The target is Altered inheritance of mitochondria protein 41, from an Agaricomycetes fungus. Its binding site is mostly helical, with a nonpolar stretch (Leu13, Leu17, Ile20, Ile37, Phe77) bordered by charges (Lys9, Arg14, Asp24, Lys31). Pro79, Leu82, Phe90 and Leu124 offer further nonpolar surface.

Target sequence: MLQNKDSFKSTTLRSVLAEIQAADKAAPQQKASSSSIVSIIRKATQKRNEAAEQFSQSNRPDLAEKEKKEVELLSSFLPALLSESEIDRFLKEVMDTEVDVGENPRKAAGKIYKAFYMKVDKSLVDPDLVKRRAEALLIGHK

Starting binder, a 76-residue minibinder: MSDEERLRAYERELRRLEKRFAEIAKRSKDQPRMLEMVNLLMDEFFDTDDLDRKRVVLRVIRAQLDALAAIARLKQ

This is the structural model for those sequences.
């Protein structure tokens, strides 16, 4: 009995591997770290999400659904991102430990990012969200 | 480095990654889809004859294991 799911998985996997291989050739001096590999897969996933939206807007739900199925599979390569509330929890813990009373907010932010990323791997978070939350929490921290 | 030397080096790295995967899987039972992807990547290593593809597969396996390890550390 043929398993269409296995064929789809193999085809999608090899497409992503080809994208990573091409990125290596385009930047041979740049050593691919684990975080750079994750970033490439996240970008490939985002491109497919954007294509799905465009196909939906163009009355091609058949093509949109194909893109969405690839997104679901590629998400299996990726760790789940921490939510805003989870990021806030870790940021508040770091702020309570590292920030001195009356400290300059810019200096405090640097201490917070350093301590936060010692606890939380960069591959698990959206760095823009971490920045926005840290800034918001520092304004409210008195 | 000859193709034969490259292949032997990649196979040694795969064996190291397989040992690491066995340990990480014990702590990552809550991540069944990522564990499945590592198995698919290991299959791809043997399914391709392209040494450049084998190298890319090893790097993706390592990235997946690093991510799984990071998730496991966060839960501790």
């Amino acid at each position: 009995m043929l398993q269409n799911k296995d064929s789809f998985k193999s085809t999608t996997l090899r497409s992503v591997l080809a994208e990573i291989q091409a990125a290596d050739k385009a930047a041979p001096q740049q050593k691919a770290s684990s975080s750079s590999i994750v970033s490439i897969i996240r970008k490939a996933t985002q491109k497919r999400n954007e294509a799905a939206e465009q196909f939906s807007q163009s009355n091609r739900p058949d093509l949109a659904e194909k893109e969405k199925k690839e997104v679901e599979l590629l998400s299996s390569f990726l760790p789940a991102l921490l939510s805003e509330s989870e990021i806030d929890r870790f940021l508040k813990e770091v702020m309570d430990t590292e920030v001195d009373v009356g400290e300059n907010p810019r200096k405090a932010a640097g201490k917070i990012y350093k301590a936060f990323y010692m606890k939380v791997d960069k591959s698990l978070v959206d760095p823009d969200l971490v920045k926005r939350r840290a800034e918001a929490l520092l304004i409210g921290h008195k | 480095m000859s193709d034969e030397e490259r292949l032997r080096a990649y196979e040694r790295e795969l064996r190291r990654l397989e040992k690491r995967f066995a340990e990480i899987a014990k702590r990552s039972k809550d991540q069944p889809r990522m564990l499945e992807m590592v198995n698919l990547l290991m299959d791809e290593f043997f399914d391709t004859d392209d040494l450049d593809r084998k190298r890319v597969v090893l790097r993706v396996i390592r990235a997946q294991l690093d991510a799984l390890a990071a998730i496991a550390r966060l839960k501790q």

Every structure and binding outcome here is computed, not measured. Swaps are always in the binder, and the partners they touch are the target's. Each variant is compared with the working design, the best so far.

We begin in binder helix 3 with Ala63 to Val and Ala67 to Pro. Ala63 rests against target Ser34 and Ile37, and Ala67 against Pro79. The pair is predicted to make binding worse. Val63 loses Ile37, while Pro67 keeps Pro79. Proline lacks the backbone NH that a helix needs, a plausible cause, though valine may also fit poorly.

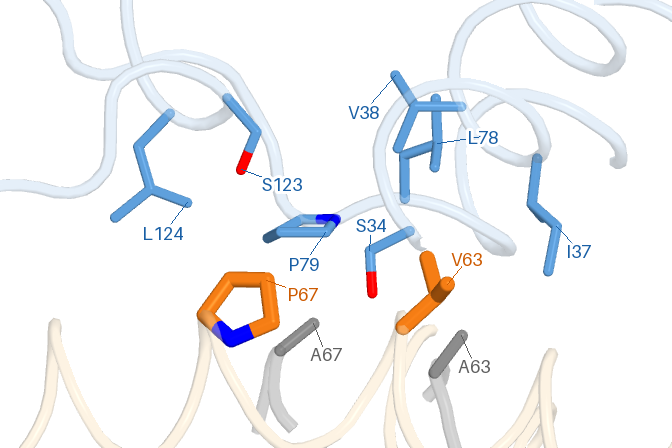
Ala63 to Val and Ala67 to Pro near target Ser34, Ile37 and Pro79, with old side chains gray, new ones orange and target residues blue. Each close-up shows one of several predicted models, with close polar atoms joined by dashes; some don't hold up in repeat predictions, and the text doesn't count them.

Next come Ala63 to Ser, Ala70 to Val and Leu74 to Phe. Ala63 touches target Ser34 and Ile37, Ala70 touches Asp121, and Leu74 meets Leu82 and Phe90. In the model, this binder appears far worse at binding. Ser63 adds a hydrogen bond to the Ser34 backbone, Val70 moves to Leu124, and Phe74 adds Glu86 and Arg89. Binder Arg33, however, loses its hydrogen bonds, so local gains may come at a distant cost.

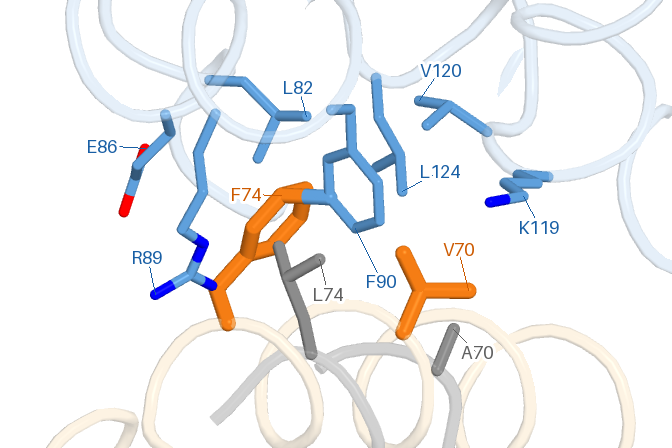
Leu74 to Phe and Ala70 to Val near target Leu82, Arg89, Phe90 and Leu124.

Now take Glu36 to Leu and Leu41 to Phe in helix 2, with Ala70 to Ser. These positions hold, respectively, a salt bridge to target Lys9, contacts with Leu13 and Phe77, and a contact with Asp121. Variant and working design are predicted to bind about equally. Leu36 has no stable partner, Phe41 adds Leu17, and Ser70 shifts to Leu124. The bridge may be dispensable, or offset by the added packing.

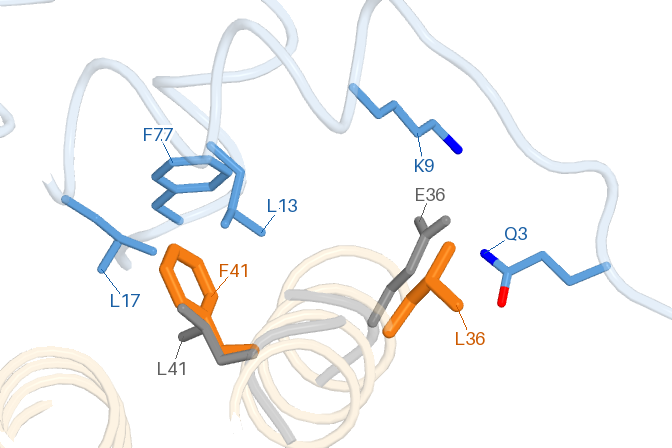
Leu41 to Phe and Glu36 to Leu near target Lys9, Leu13, Leu17 and Phe77.

Consider Met34 to Ser, Leu40 to Gly and Asp52 to Ser. Met34 lies on target Leu78 and Pro79, while Leu40 only grazes Lys9 and Leu13, and Asp52 grazes Gln21. Against the working design, computed binding is greatly diminished. Both serines make only glancing contact, and Gly40 has no lasting partner. Lost nonpolar packing and a helix loosened by glycine could both contribute.

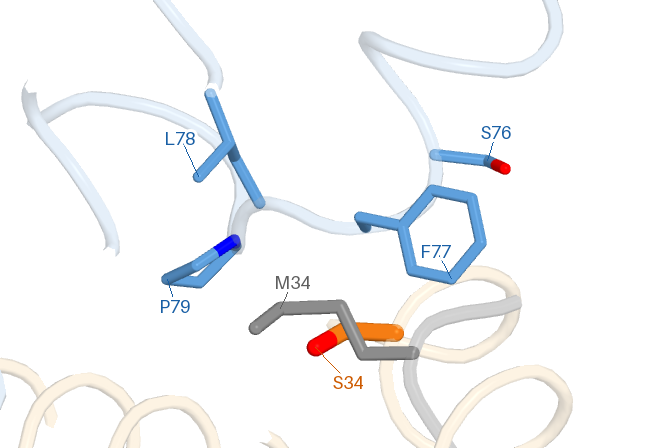
Met34 to Ser near target Leu78 and Pro79.

Another variant combines Arg33 to Lys, Arg55 to Asp and Leu74 to Phe. Arg33 hydrogen-bonds to target Ser76 and the Glu72 backbone, Arg55 pairs with Asp24, and Leu74 touches Leu82 and Phe90. The modelled binder is about as sticky as before. Lys33 pairs with Glu72, and Phe74 adds Glu86. Asp55 sits near the like-charged Asp24 but bridges to Lys31, perhaps an even trade.

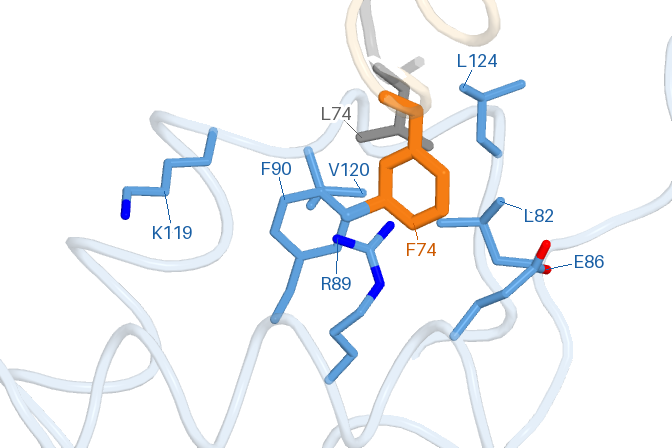
Leu74 to Phe near target Leu82, Glu86 and Phe90.

Leu40 to Glu and Leu74 to Gly replace one leucine that brushes target Lys9 and Leu13 and another that lies against Leu82 and Phe90. With both in the sequence, predicted affinity is lower. Glu40 still only brushes its neighbours, and Gly74 loses its partners. That uncovered nonpolar patch is a likely reason.

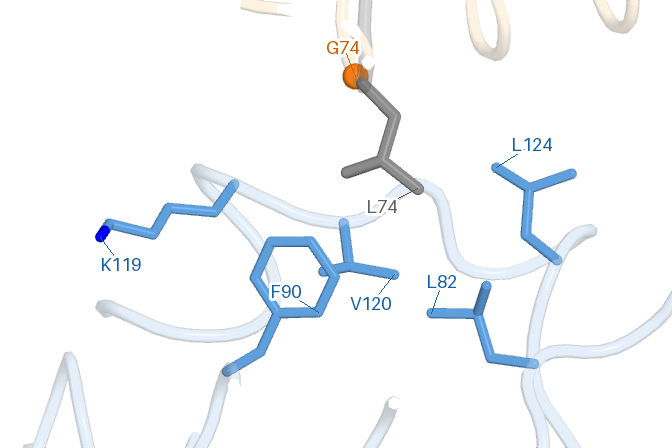
Leu74 to Gly near target Leu82 and Phe90.

Leu40 to Phe comes with Asp66 to Leu. Leu40 skims target Lys9 and Leu13, and Asp66 hydrogen-bonds to Ser34. These swaps are expected to make binding much worse. Phe40 settles against Ser10 and Leu13, but Leu66 cannot supply the side-chain hydrogen bond, and binder Arg33 loses its own. The extra packing apparently does not compensate.

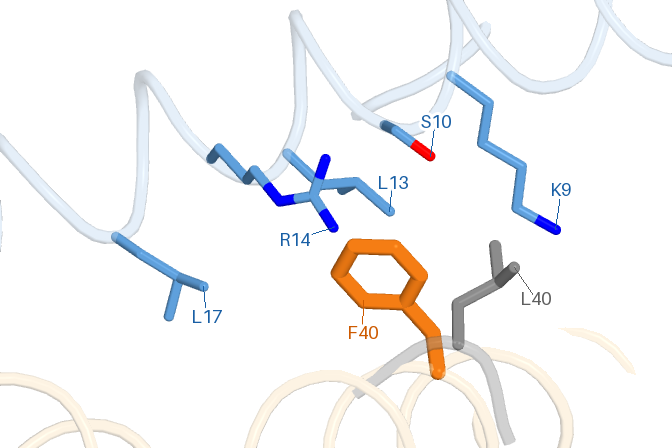
Leu40 to Phe near target Ser10 and Leu13.

Leu41 to Tyr and Val57 to Tyr alter residues touching target Leu13 and Phe77, and Leu17, respectively. The model leaves this binder much poorer at binding. Tyr41 loses Phe77, Tyr57 keeps Leu17, and binder Glu44 packs less against the target. Since Phe41 was tolerated in another combination, the trouble may be the added hydroxyl or crowding at position 57.

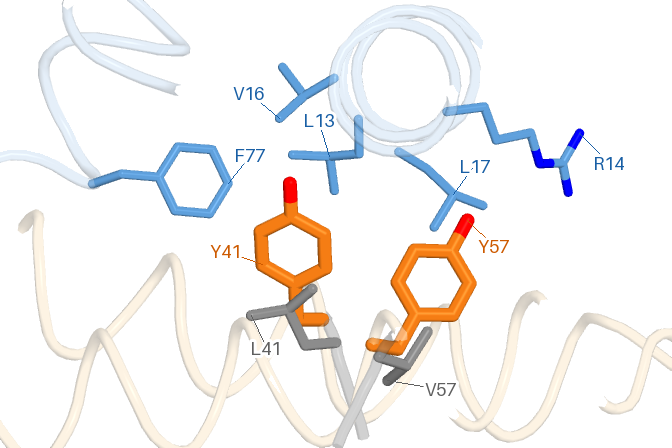
Leu41 to Tyr and Val57 to Tyr near target Leu13, Leu17 and Phe77.

Now try Arg53 to Ile, Val60 to Gly and Leu74 to Ala. Arg53 and Val60 both touch target Leu17, Arg53 also hydrogen-bonds to Gln21, and Leu74 covers Leu82 and Phe90. The variant is predicted to bind far more weakly than the working design. Ile53 touches only Gln21, Gly60 grazes Ile37, and Ala74 makes just a backbone hydrogen bond to Arg89. Thinning two nonpolar patches at once probably costs too much.

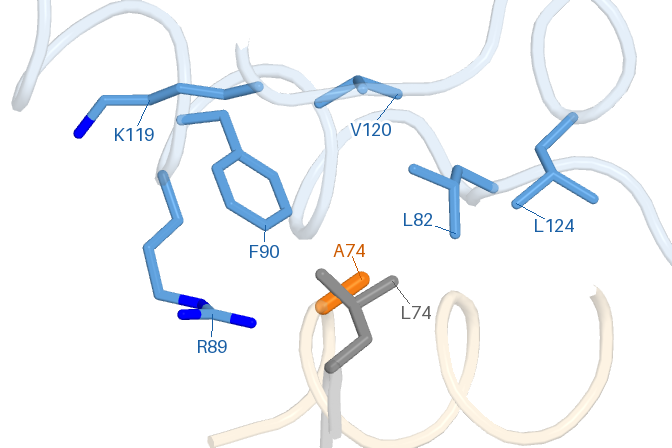
Leu74 to Ala near target Leu82, Arg89 and Phe90.

Glu36 to Arg and Ala70 to Leu change the partners of target Lys9 and Asp121. Computed binding shows essentially no change. Arg36 merely brushes Phe8, while Leu70 reaches Phe90 and Val120 as binder Leu74 loses Leu82. Packing seems to be redistributed, and the Lys9 bridge again looks optional.

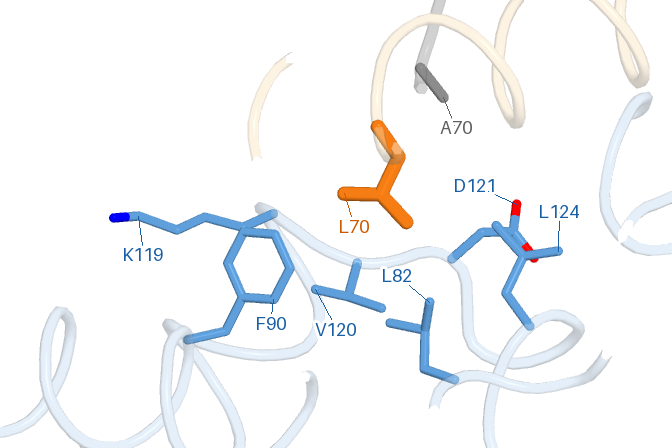
Ala70 to Leu near target Phe90, Val120 and Asp121.

Arg53 to Glu and Arg55 to Asp reverse two charges in helix 3. Arg53 contacts target Leu17 and Gln21, and Arg55 pairs with Asp24. In the prediction, the binder becomes stickier, and this variant is the new working design. Glu53 keeps Leu17 but drops the Gln21 hydrogen bond, and Asp55 bridges to Lys31 despite nearby Asp24. Added negative charge may suit a surface bearing Arg14 and Lys31. Asp55 brought no net gain earlier, which points to Glu53 or the pairing without proving either.

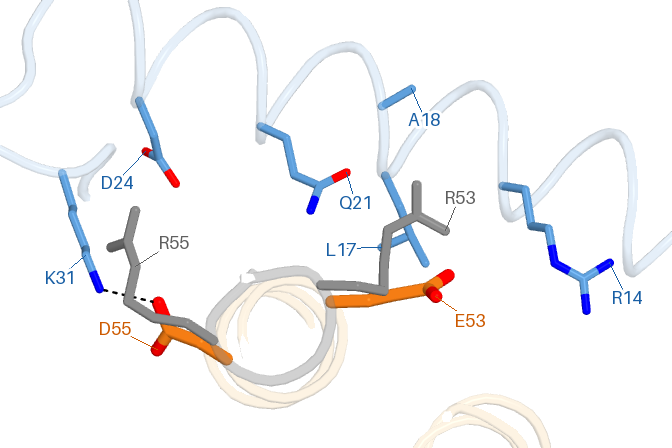
Arg53 to Glu and Arg55 to Asp near target Leu17, Gln21, Asp24 and Lys31.

On that background come Asn39 to Glu, Val60 to Ala and Arg73 to Lys. Val60 now touches target Phe77, while the other two lack stable partners. With these swaps, expected affinity is higher, and all three enter the working design. Glu39 stays unpartnered, Ala60 lightly touches Leu17, Ile20 and Ile37, and Lys73 grazes Met118 and Lys119. These contacts do not explain the gain, although alanine, unlike the earlier glycine, favors a helix.

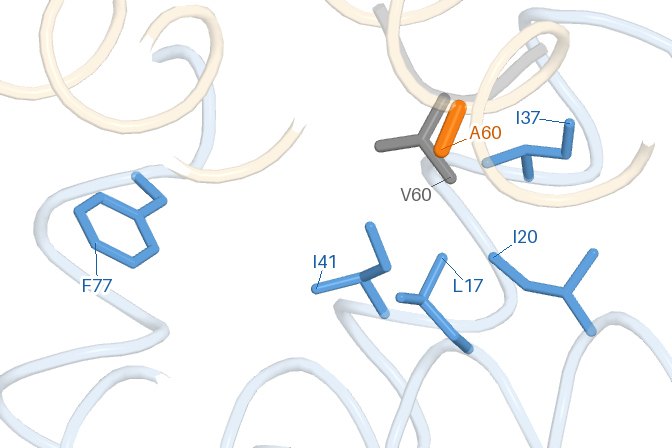
Val60 to Ala near target Leu17, Ile20, Ile37 and Phe77.

Next are Glu44 to Arg and Lys73 to Gln. Glu44 forms a salt bridge with target Arg14, and Lys73 skims Met118 and Lys119. The swaps make predicted binding far worse. Gln73 has no steady partner, and Arg44 lies against Leu13 and Arg14. Turning an attraction into a repulsion is the likely cost.

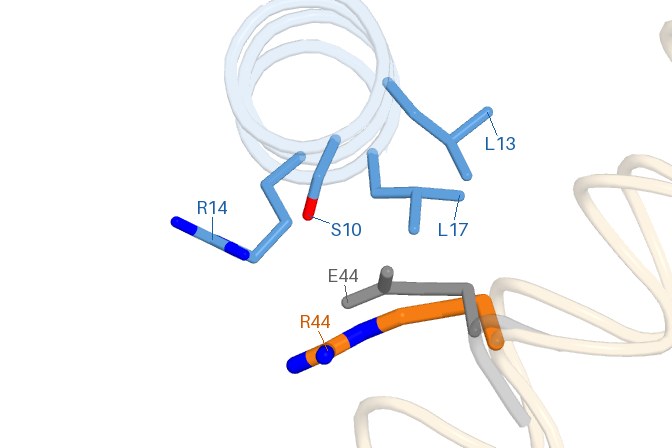
Glu44 to Arg near target Leu13 and Arg14.

Glu36 to His, Glu44 to Lys and Val57 to Thr alter the partners of target Lys9, Arg14 and Leu17, respectively. The modelled binder appears much worse at binding. His36 and Thr57 keep only faint contact, and Lys44 reaches Leu17 but puts positive charge beside Arg14. Other variants tolerated losing Glu36, so suspicion falls on positions 44 and 57.

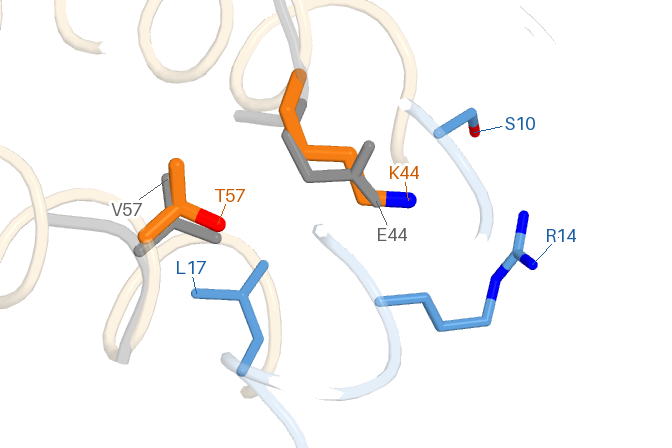
Glu44 to Lys and Val57 to Thr near target Arg14 and Leu17.

Take Glu44 to Gln with Val56 to Lys. Glu44 pairs with target Arg14, and Val56 nestles against Leu17, Ile20 and Gln21. Compared with the working design, the variant is predicted to bind far more weakly. Gln44 touches Leu13 without a salt bridge, while Lys56 hydrogen-bonds to Gln21 but leaves Leu17. Even a neutral replacement at 44 may be costly, though lysine on nonpolar surface could share the blame.

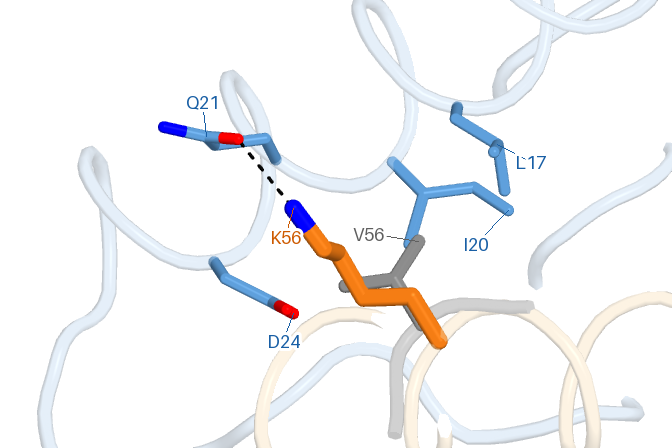
Val56 to Lys near target Leu17, Ile20 and Gln21.

Now consider Arg33 to Phe and Arg59 to Ala. Arg33 hydrogen-bonds to target Ser76 near Lys9, and Arg59 pairs with Asp24 while touching Lys31. Predicted binding is about unchanged. Phe33 rests on Ser76, and Ala59 grazes Ile37. Each arginine had a favorable partner and a positive neighbour, so losses and relief may cancel.

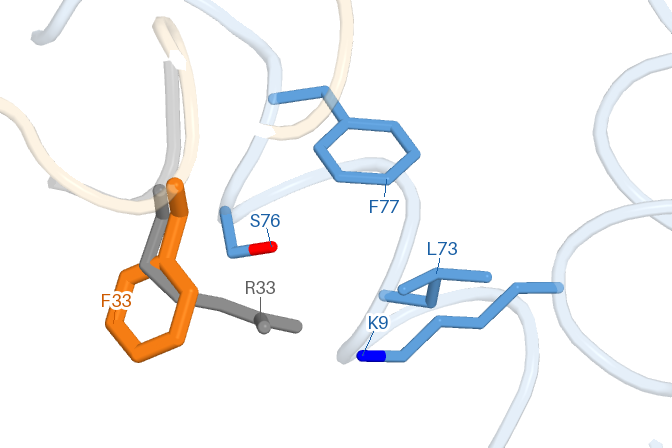
Arg33 to Phe near target Lys9 and Ser76.

The best design overall carries Asn39 to Glu, Arg53 to Glu, Arg55 to Asp, Val60 to Ala and Arg73 to Lys. It is predicted to bind far better than the start, with a confidently modelled interface.

Its sequence: MSDEERLRAYERELRRLEKRFAEIAKRSKDQPRMLEMVELLMDEFFDTDDLDEKDVVLRAIRAQLDALAAIAKLKQ

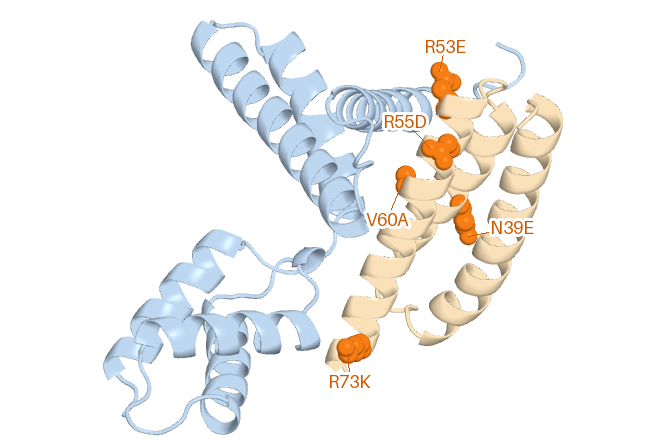
The whole final complex, with the target pale blue, the binder pale orange and side chains that differ from the start as orange spheres.

What does this target want? The predictions favor nonpolar side chains at binder positions 37, 40, 41, 56 and 57, covering target Leu13, Leu17, Ile20 and Phe77. They favor keeping Met34 on target Leu78 and Pro79, Ile71 on Pro79 and Leu124, and a large nonpolar residue at 74 against Leu82 and Phe90. Alanine suits binder positions 60 and 63.

Among polar residues, the best-supported preference is binder Glu44 opposite target Arg14. The acidic pair at 53 and 55 is also favored, as is retaining Asp66 beside target Ser34. Binder positions 33, 36, 59 and 70 appear more forgiving.

The predictions argue against positive charge at 44, glycine or proline within the contacting helices, paired tyrosines at 41 and 57, and a small residue at 74. Because every variant combines swaps, each single-position preference remains an inference.